Student: The target is a DUF1330 domain-containing protein, and its site is a mostly helical surface with some strand and loop residues.

Target sequence: MSAYLIADVSVTKPAQYEDYKRLSTLAMRAYDAKVLVRGGESRHLEGREPGRTVIMEFPSVDKAQAFYDSYQYRRARNAREGAAIMNMFIVQGM

Starting minibinder: SLKKEKAEARAIFNIFRAYVRRAGYSESVAKAALASADKYDKLAMNAKSEAEVDSYYDQYVGDMSKIYVGVKYPFGLYSDFFNN

Predicted starting complex, target first:
């Protein structure tokens, strides 16, 4: 059963956010993250308007957590400090 | 600690070099990638703080994006992701 790391992102400093994209891409490759959605076009239906959506699939919640806590992703998180508003969480799939 | 941070960076630089040697890049791309990894590994190992080690790691990652510009491989780390 898969787990999903989901983020809704509002980028506030695009130039700085490019550093995050570089660093996070490396972390994704190092942890075999399967990127299902990365800023694809969205259609707003109800509720709060979505920002940039990212969805990554992992083999388990523990693997998704290990990615989030990894050295590689910690460097990415540092690079985006103050450049984006993130709502990010991990959820168990079916 | 500075010692732990250097060890983490060194391990990651070793992984990068191993990957480049197996990935099947052109000779010029592979040479540039290995040279960059060697450069930043050496700088990180001579760093005086955790922040400096981390800065050299971040700089290496930025350098990788320059080395791989215009290179299309099945395993291209940056251009494939940024072009999706």
């Amino acid at each position: 059963m898969s787990a999903y790391l989901i983020a809704d992102v509002s980028v506030t400093k695009p130039a700085q956010y490019e550093d995050y994209k570089r660093l996070s891409t490396l972390a994704m490759r190092a942890y075999d993250a399967k990127v299902l959605v990365r800023g694809g076009e969205s259609r707003h239906l109800e509720g709060r308007e979505p920002g940039r959506t990212v969805i990554m699939e992992f083999p388990s919640v523990d693997k998704a957590q290990a990615f989030y806590d990894s050295y590689q992703y910690r460097r990415a998180r540092n690079a985006r400090e103050g450049a984006a508003i993130m709502n990010m969480f991990i959820v168990q799939g079916m | 600690s500075l010692k732990k941070e250097k060890a983490e960076a060194r391990a990651i630089f070793n992984i990068f070099r191993a990957y480049v040697r197996r990935a099947g890049y052109s000779e010029s791309v592979a040479k540039a990638a290995l040279a960059s990894a060697d450069k930043y590994d050496k700088l990180a190992m001579n760093a005086k703080s955790e922040a400096e080690v981390d800065s050299y790691y971040d700089q290496y990652v930025g350098d990788m994006s320059k080395i791989y510009v215009g290179v299309k491989y099945p395993f291209g780390l940056y251009s494939d992701f940024f072009n999706n």

Tutor: Every structure and outcome here is computed, not measured. Each candidate is built on the reference, the best design so far, and compared with it. Substitutions always name binder residues.

Student: Binder Leu77, Phe81 and Phe82 make no lasting target contact. Is p.Leu77Arg + p.Phe81Asp + p.Phe82Pro predicted to weaken binding?

Tutor: Yes, it is, and no reliable pose emerges. Proline may disrupt binder helix 4, but the substitutions cannot be judged separately.

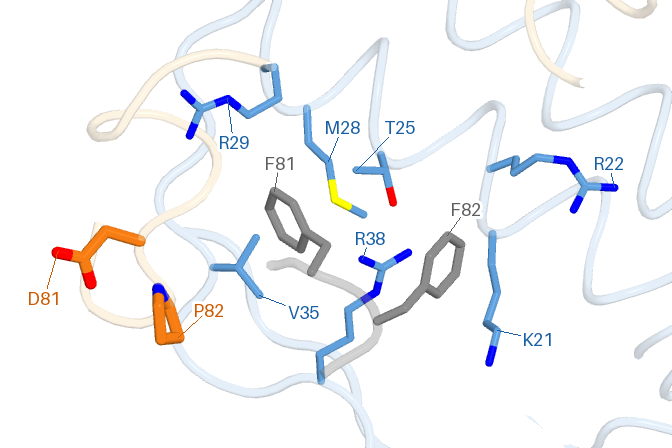
Overlay of p.Phe82Pro + p.Phe81Asp on the reference pose, with old side chains gray, new ones orange, and target residues, including Thr25, Met28 and Arg29, blue. Dashes in these pictures mark polar contacts in a single prediction; the description keeps to bonds found in a majority of the models.

Student: Binder Asp58 forms a salt bridge with target Arg75, Phe75 grazes target Arg29, and Leu77 has no steady partner. True or false: p.Asp58Gln + p.Phe75Tyr + p.Leu77Ile boosts predicted affinity.

Tutor: False; it goes down, and the pose is uncertain. Losing the charge pair may contribute.

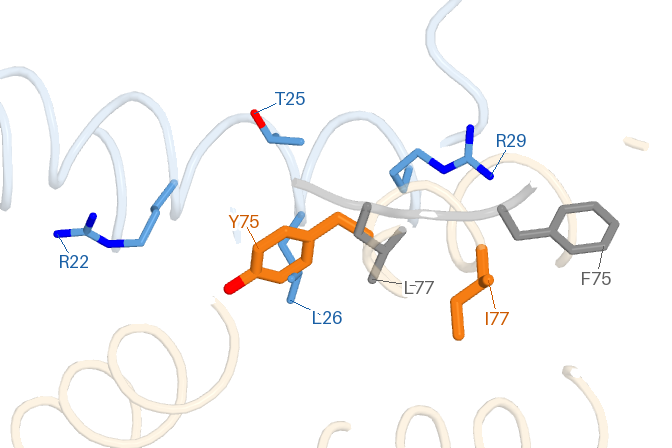
Overlay of p.Phe75Tyr + p.Leu77Ile on the reference pose, near target Leu26 and Arg29.

Student: Binder Val61, in helix 3, touches target Leu23 and Leu26; in helix 4, Tyr78 touches target Leu26 and Phe82 lacks a steady partner. Is predicted binding lower or higher after p.Val61Ala + p.Tyr78Glu + p.Phe82Leu?

Tutor: Higher, so this becomes the reference. The pose shifts: Ala61 keeps target Leu23, Glu78 pairs with target Arg29, and Leu82 stays unengaged. Binder Arg22 gains a salt bridge to target Asp32, while binder Glu8 loses its bridge to target Arg74. The new charge pairs may help, though no substitution is isolated here.

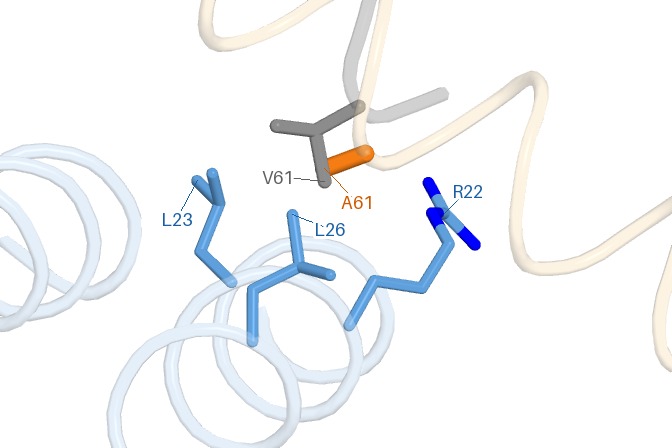
View of p.Val61Ala beside target Arg22, Leu23 and Leu26.

Student: Binder Phe16, in helix 1, rests on target Leu26 and Ala30. What does p.Phe16Gln mean for modelled binding?

Tutor: Decline. No dependable pose results; a polar amide probably suits this nonpolar patch poorly.

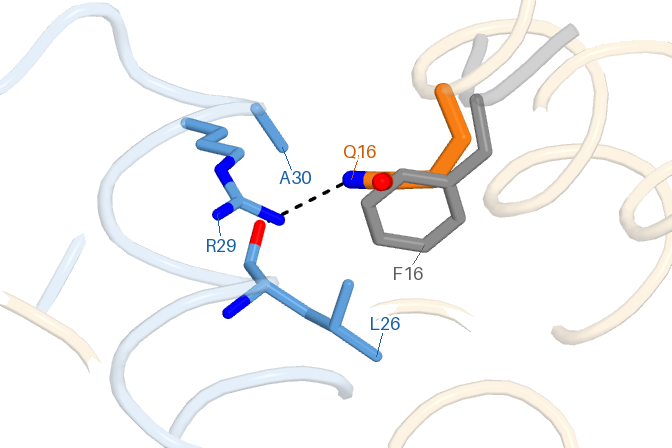
View of p.Phe16Gln beside target Leu26, Arg29 and Ala30.

Student: Binder Asp58, in helix 3, now touches target Leu23 as well as Arg75. Does p.Asp58Met tighten or loosen the modelled complex?

Tutor: It loosens it greatly, leaving the placement uncertain. Methionine cannot pair with arginine's charge, which suggests the salt bridge matters.

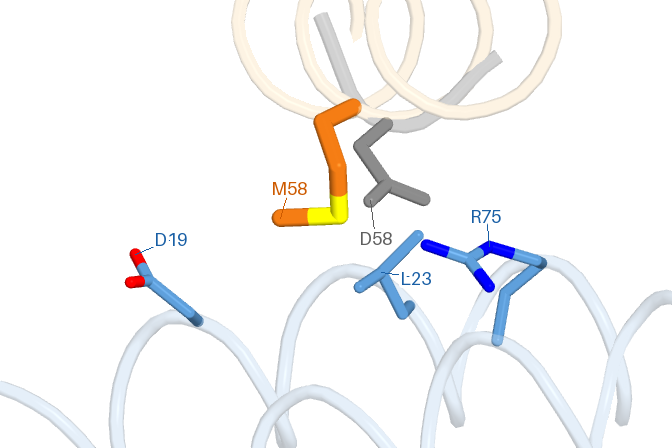
Overlay of p.Asp58Met on the reference pose, near target Leu23 and Arg75.

Student: Binder Tyr57, in helix 3, lies against target Leu23, Leu26, Tyr71, Gln72 and Arg75. How does p.Tyr57Ser affect the predicted bound state?

Tutor: It is strongly destabilised, without a trustworthy pose. Serine presumably cannot replace the ring's broad packing surface.

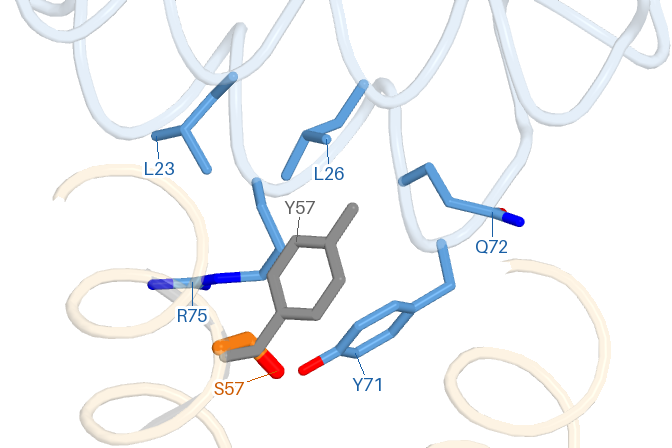
Overlay of p.Tyr57Ser on the reference pose, near target Leu23, Tyr71 and Arg75.

Student: Binder Ala61 touches target Leu23. Does p.Ala61Glu weaken computed binding?

Tutor: Yes, severely, and the pose is unresolved. A larger, charged group likely fits badly against leucine.

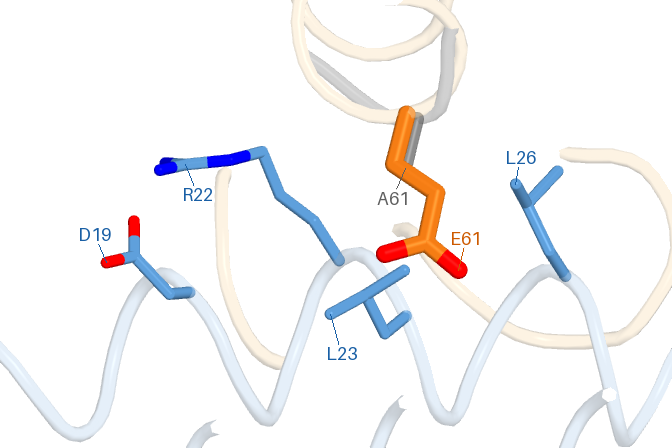
Overlay of p.Ala61Glu on the reference pose, near target Asp19, Arg22 and Leu23.

Student: Binder Tyr57 spans the target from Leu23 to Tyr71 and Arg75. True or false: p.Tyr57Gln raises predicted affinity.

Tutor: False; it falls sharply, with no reliable placement. Glutamine is longer than serine yet also fails, suggesting that the aromatic ring is what counts.

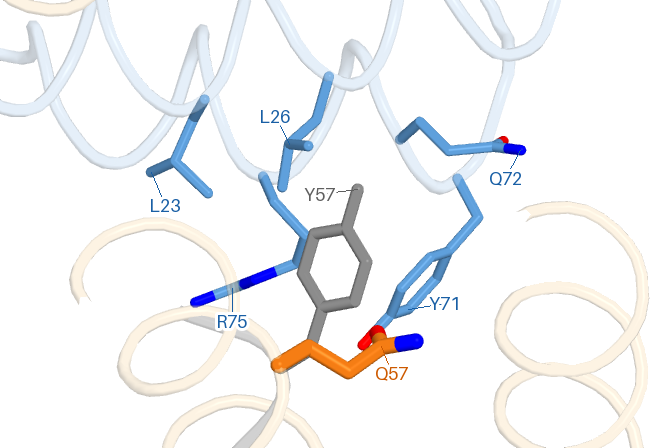
Overlay of p.Tyr57Gln on the reference pose, near target Leu23, Tyr71 and Arg75.

Student: Binder Ile12, in helix 1, contacts target Tyr71 and Gln72. Is modelled binding lower or higher after p.Ile12Ala?

Tutor: Much higher, making this the reference. Ala12 keeps target Gln72, binder Ala9 meets target Tyr71, binder Glu8 regains target Arg74, and binder Phe81 reaches target Met28. Removing a branched side chain may let helix 1 settle better.

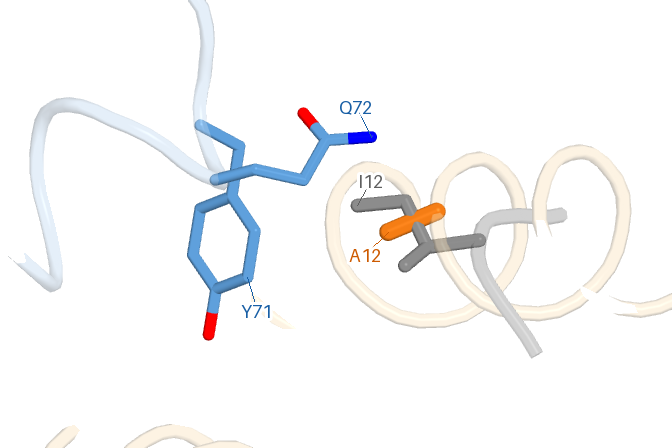
View of p.Ile12Ala beside target Tyr71 and Gln72.

Student: Binder Tyr68, in helix 3, leans on target Arg29. Describe the predicted binding consequence of p.Tyr68His.

Tutor: Negligible. The reference stays. His68 makes no lasting target contact, so the tyrosine's packing appears dispensable.

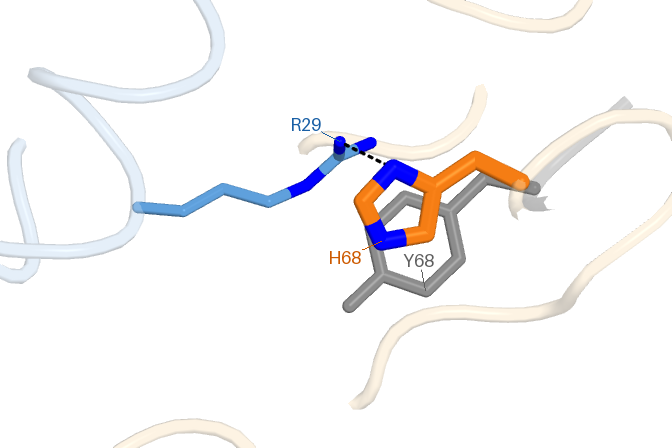
View of p.Tyr68His beside target Arg29.

Student: Binder Leu82 has no steady target partner. Does p.Leu82Phe tighten or loosen the modelled complex?

Tutor: It tightens it, and this becomes the reference. The restored Phe82 covers target Arg22, Thr25 and Leu26, and binder Asn83 gains a backbone hydrogen bond with target Lys21. The starting design lacks these ring contacts, so the shifted pose probably brings them within reach.

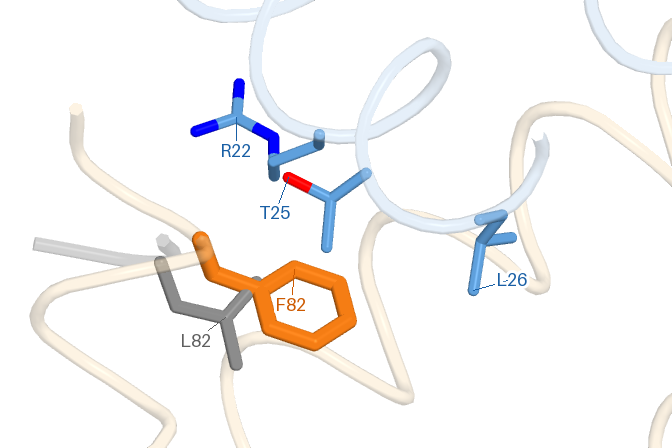
View of p.Leu82Phe beside target Arg22, Thr25 and Leu26.

Student: Binder Ala61 now nestles among target Arg22, Leu23 and Leu26. How would you characterise the impact of p.Ala61Gly on the computed bound state?

Tutor: It is greatly destabilised, with no clear pose. Glycine likely sacrifices both methyl packing and helix stability.

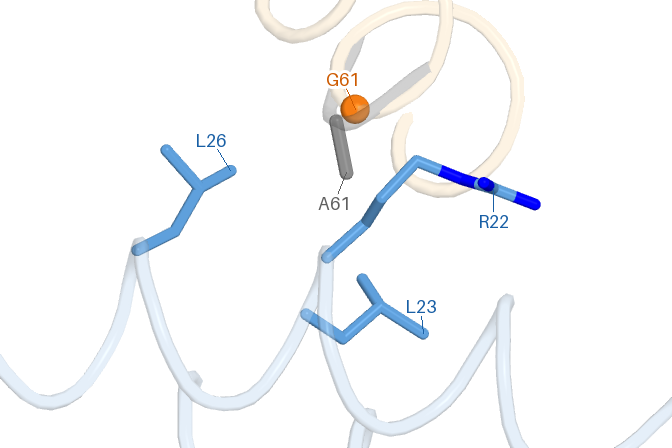
Overlay of p.Ala61Gly on the reference pose, near target Arg22, Leu23 and Leu26.

Student: Binder Ala12 touches target Gln72. Is p.Ala12Tyr expected to weaken binding?

Tutor: Yes, by a lot. No convincing pose emerges, perhaps because the rigid ring finds no room.

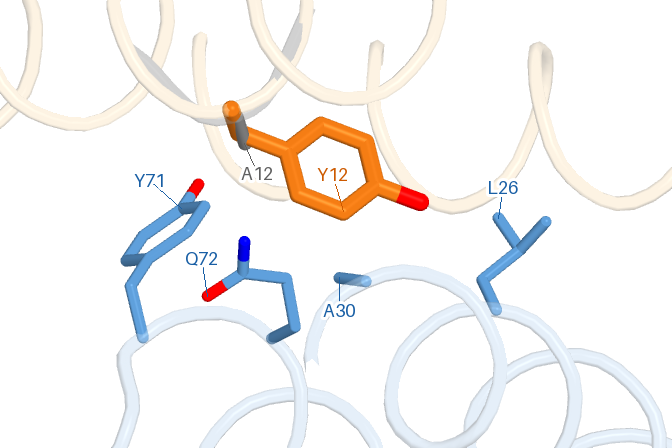
Overlay of p.Ala12Tyr on the reference pose, near target Tyr71 and Gln72.

Student: Take binder Ala61 again, against target Arg22, Leu23 and Leu26. True or false: p.Ala61Val boosts computed affinity.

Tutor: False; it drops. Valine keeps those neighbours, but binder Phe16 loses target Ala30 and Gln72, and binder Asp58 loses target Leu23. The added bulk may push the surfaces apart.

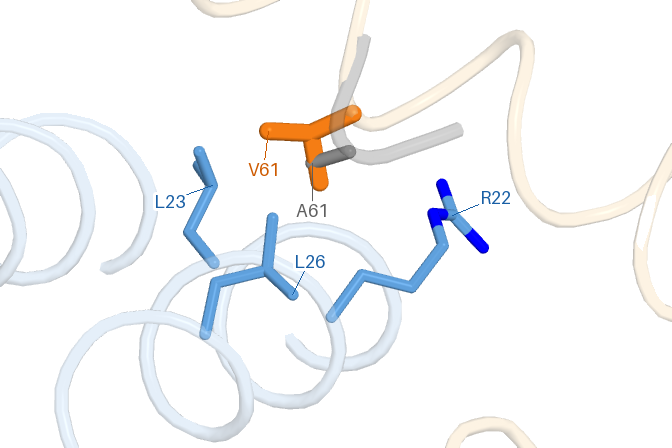
View of p.Ala61Val beside target Arg22, Leu23 and Leu26.

Student: In binder helix 1, Glu8 contacts target Tyr71 and Arg74, Ala12 touches target Gln72, and Tyr19 hydrogen-bonds to target Arg29. Is predicted binding lower or higher after p.Glu8Asp + p.Ala12Glu + p.Tyr19His?

Tutor: Neither; it is essentially the same, and the reference stands. Asp8 keeps the same partners. Glu12 hydrogen-bonds to target Tyr31 and the backbone of target Tyr71 and Gln72, and His19 to the backbone of target Arg29. Binder Phe16 loses target Leu26 and Ala30, so gains and losses may cancel.

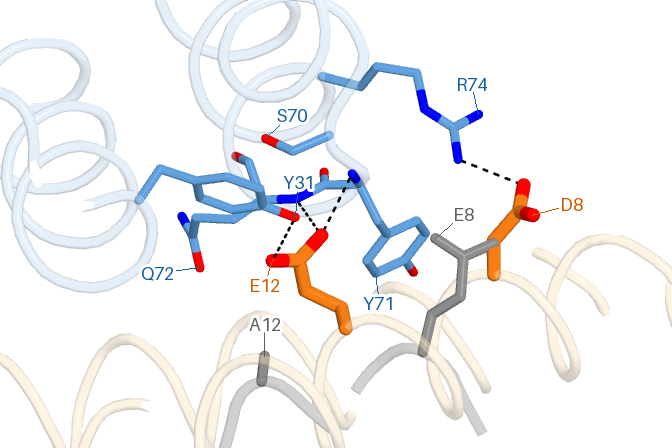
View of p.Ala12Glu + p.Glu8Asp beside target Tyr31, Tyr71, Gln72 and Arg74.

Student: With binder Ala61 bordered by target Arg22, Leu23 and Leu26, what word describes the effect of p.Ala61Phe on predicted binding?

Tutor: Decline, and a steep one. The ring keeps those contacts, but binder Tyr57 and Asp58 lose target Leu23, and binder Arg22 loses target Asp32. It probably acts as a wedge.

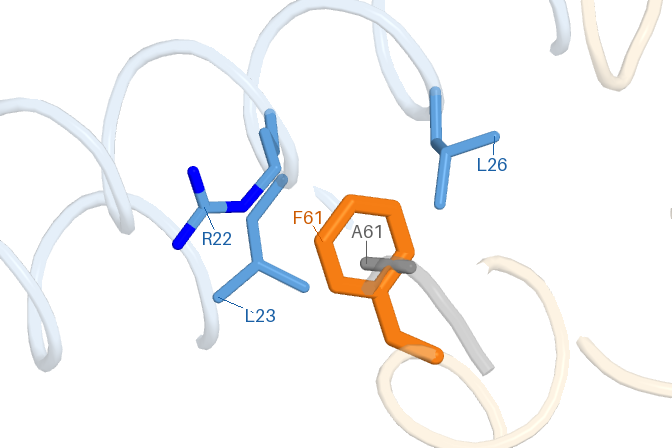
View of p.Ala61Phe beside target Arg22, Leu23 and Leu26.

Student: Binder Tyr19 hydrogen-bonds to target Arg29, while binder Arg22 and Asp58 pair with target Asp32 and Arg75, respectively. Does p.Tyr19Ala + p.Arg22Lys + p.Asp58Glu tighten or loosen the modelled complex?

Tutor: It loosens it greatly. Ala19 touches target Ala30 instead, Lys22 only brushes target Asp32, and Glu58 skims target Leu23. The salt bridges vanish although the charges remain, suggesting that geometry matters, but no single substitution can be blamed.

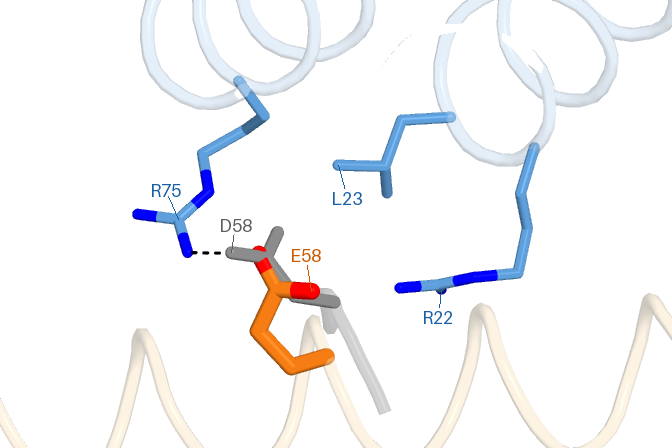
View of p.Asp58Glu beside target Arg22, Leu23 and Arg75.

Student: Which design is best overall?

Tutor: The one carrying p.Ile12Ala + p.Val61Ala + p.Tyr78Glu, with Phe82 restored. It is predicted to bind far better than the start, with a confidently modelled interface.

Final sequence: SLKKEKAEARAAFNIFRAYVRRAGYSESVAKAALASADKYDKLAMNAKSEAEVDSYYDQYAGDMSKIYVGVKYPFGLESDFFNN

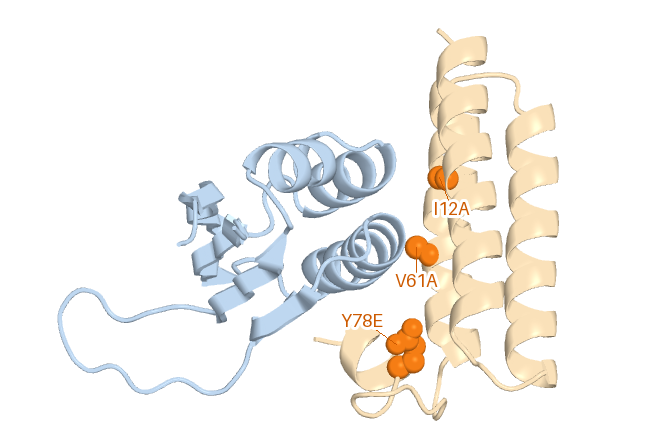
The final complex, with the target pale blue, the binder pale orange, and side chains that differ from the start as orange spheres.

Student: What does this target want from a binder?

Tutor: The predictions favor aromatic rings at binder positions 16, 57 and 82: Phe16 on target Leu26 and Ala30, Tyr57 across target Leu23, Tyr71, Gln72 and Arg75, and Phe82 on target Arg22, Thr25 and Leu26.

They favor alanine at binder positions 12 and 61. At 61, glycine, valine, glutamate and phenylalanine all fare worse. At 12, isoleucine and tyrosine are costly, though flexible glutamate is tolerated alongside other substitutions.

They also favor keeping binder Asp58 opposite target Arg75. Binder Glu8, Arg22 and Glu78 add salt bridges to target Arg74, Asp32 and Arg29, respectively, although their individual worth is untested. Above all, the predictions argue against replacing Phe16 or Tyr57 with smaller polar side chains, removing the charge at 58, and crowding or emptying the space that Ala61 fills.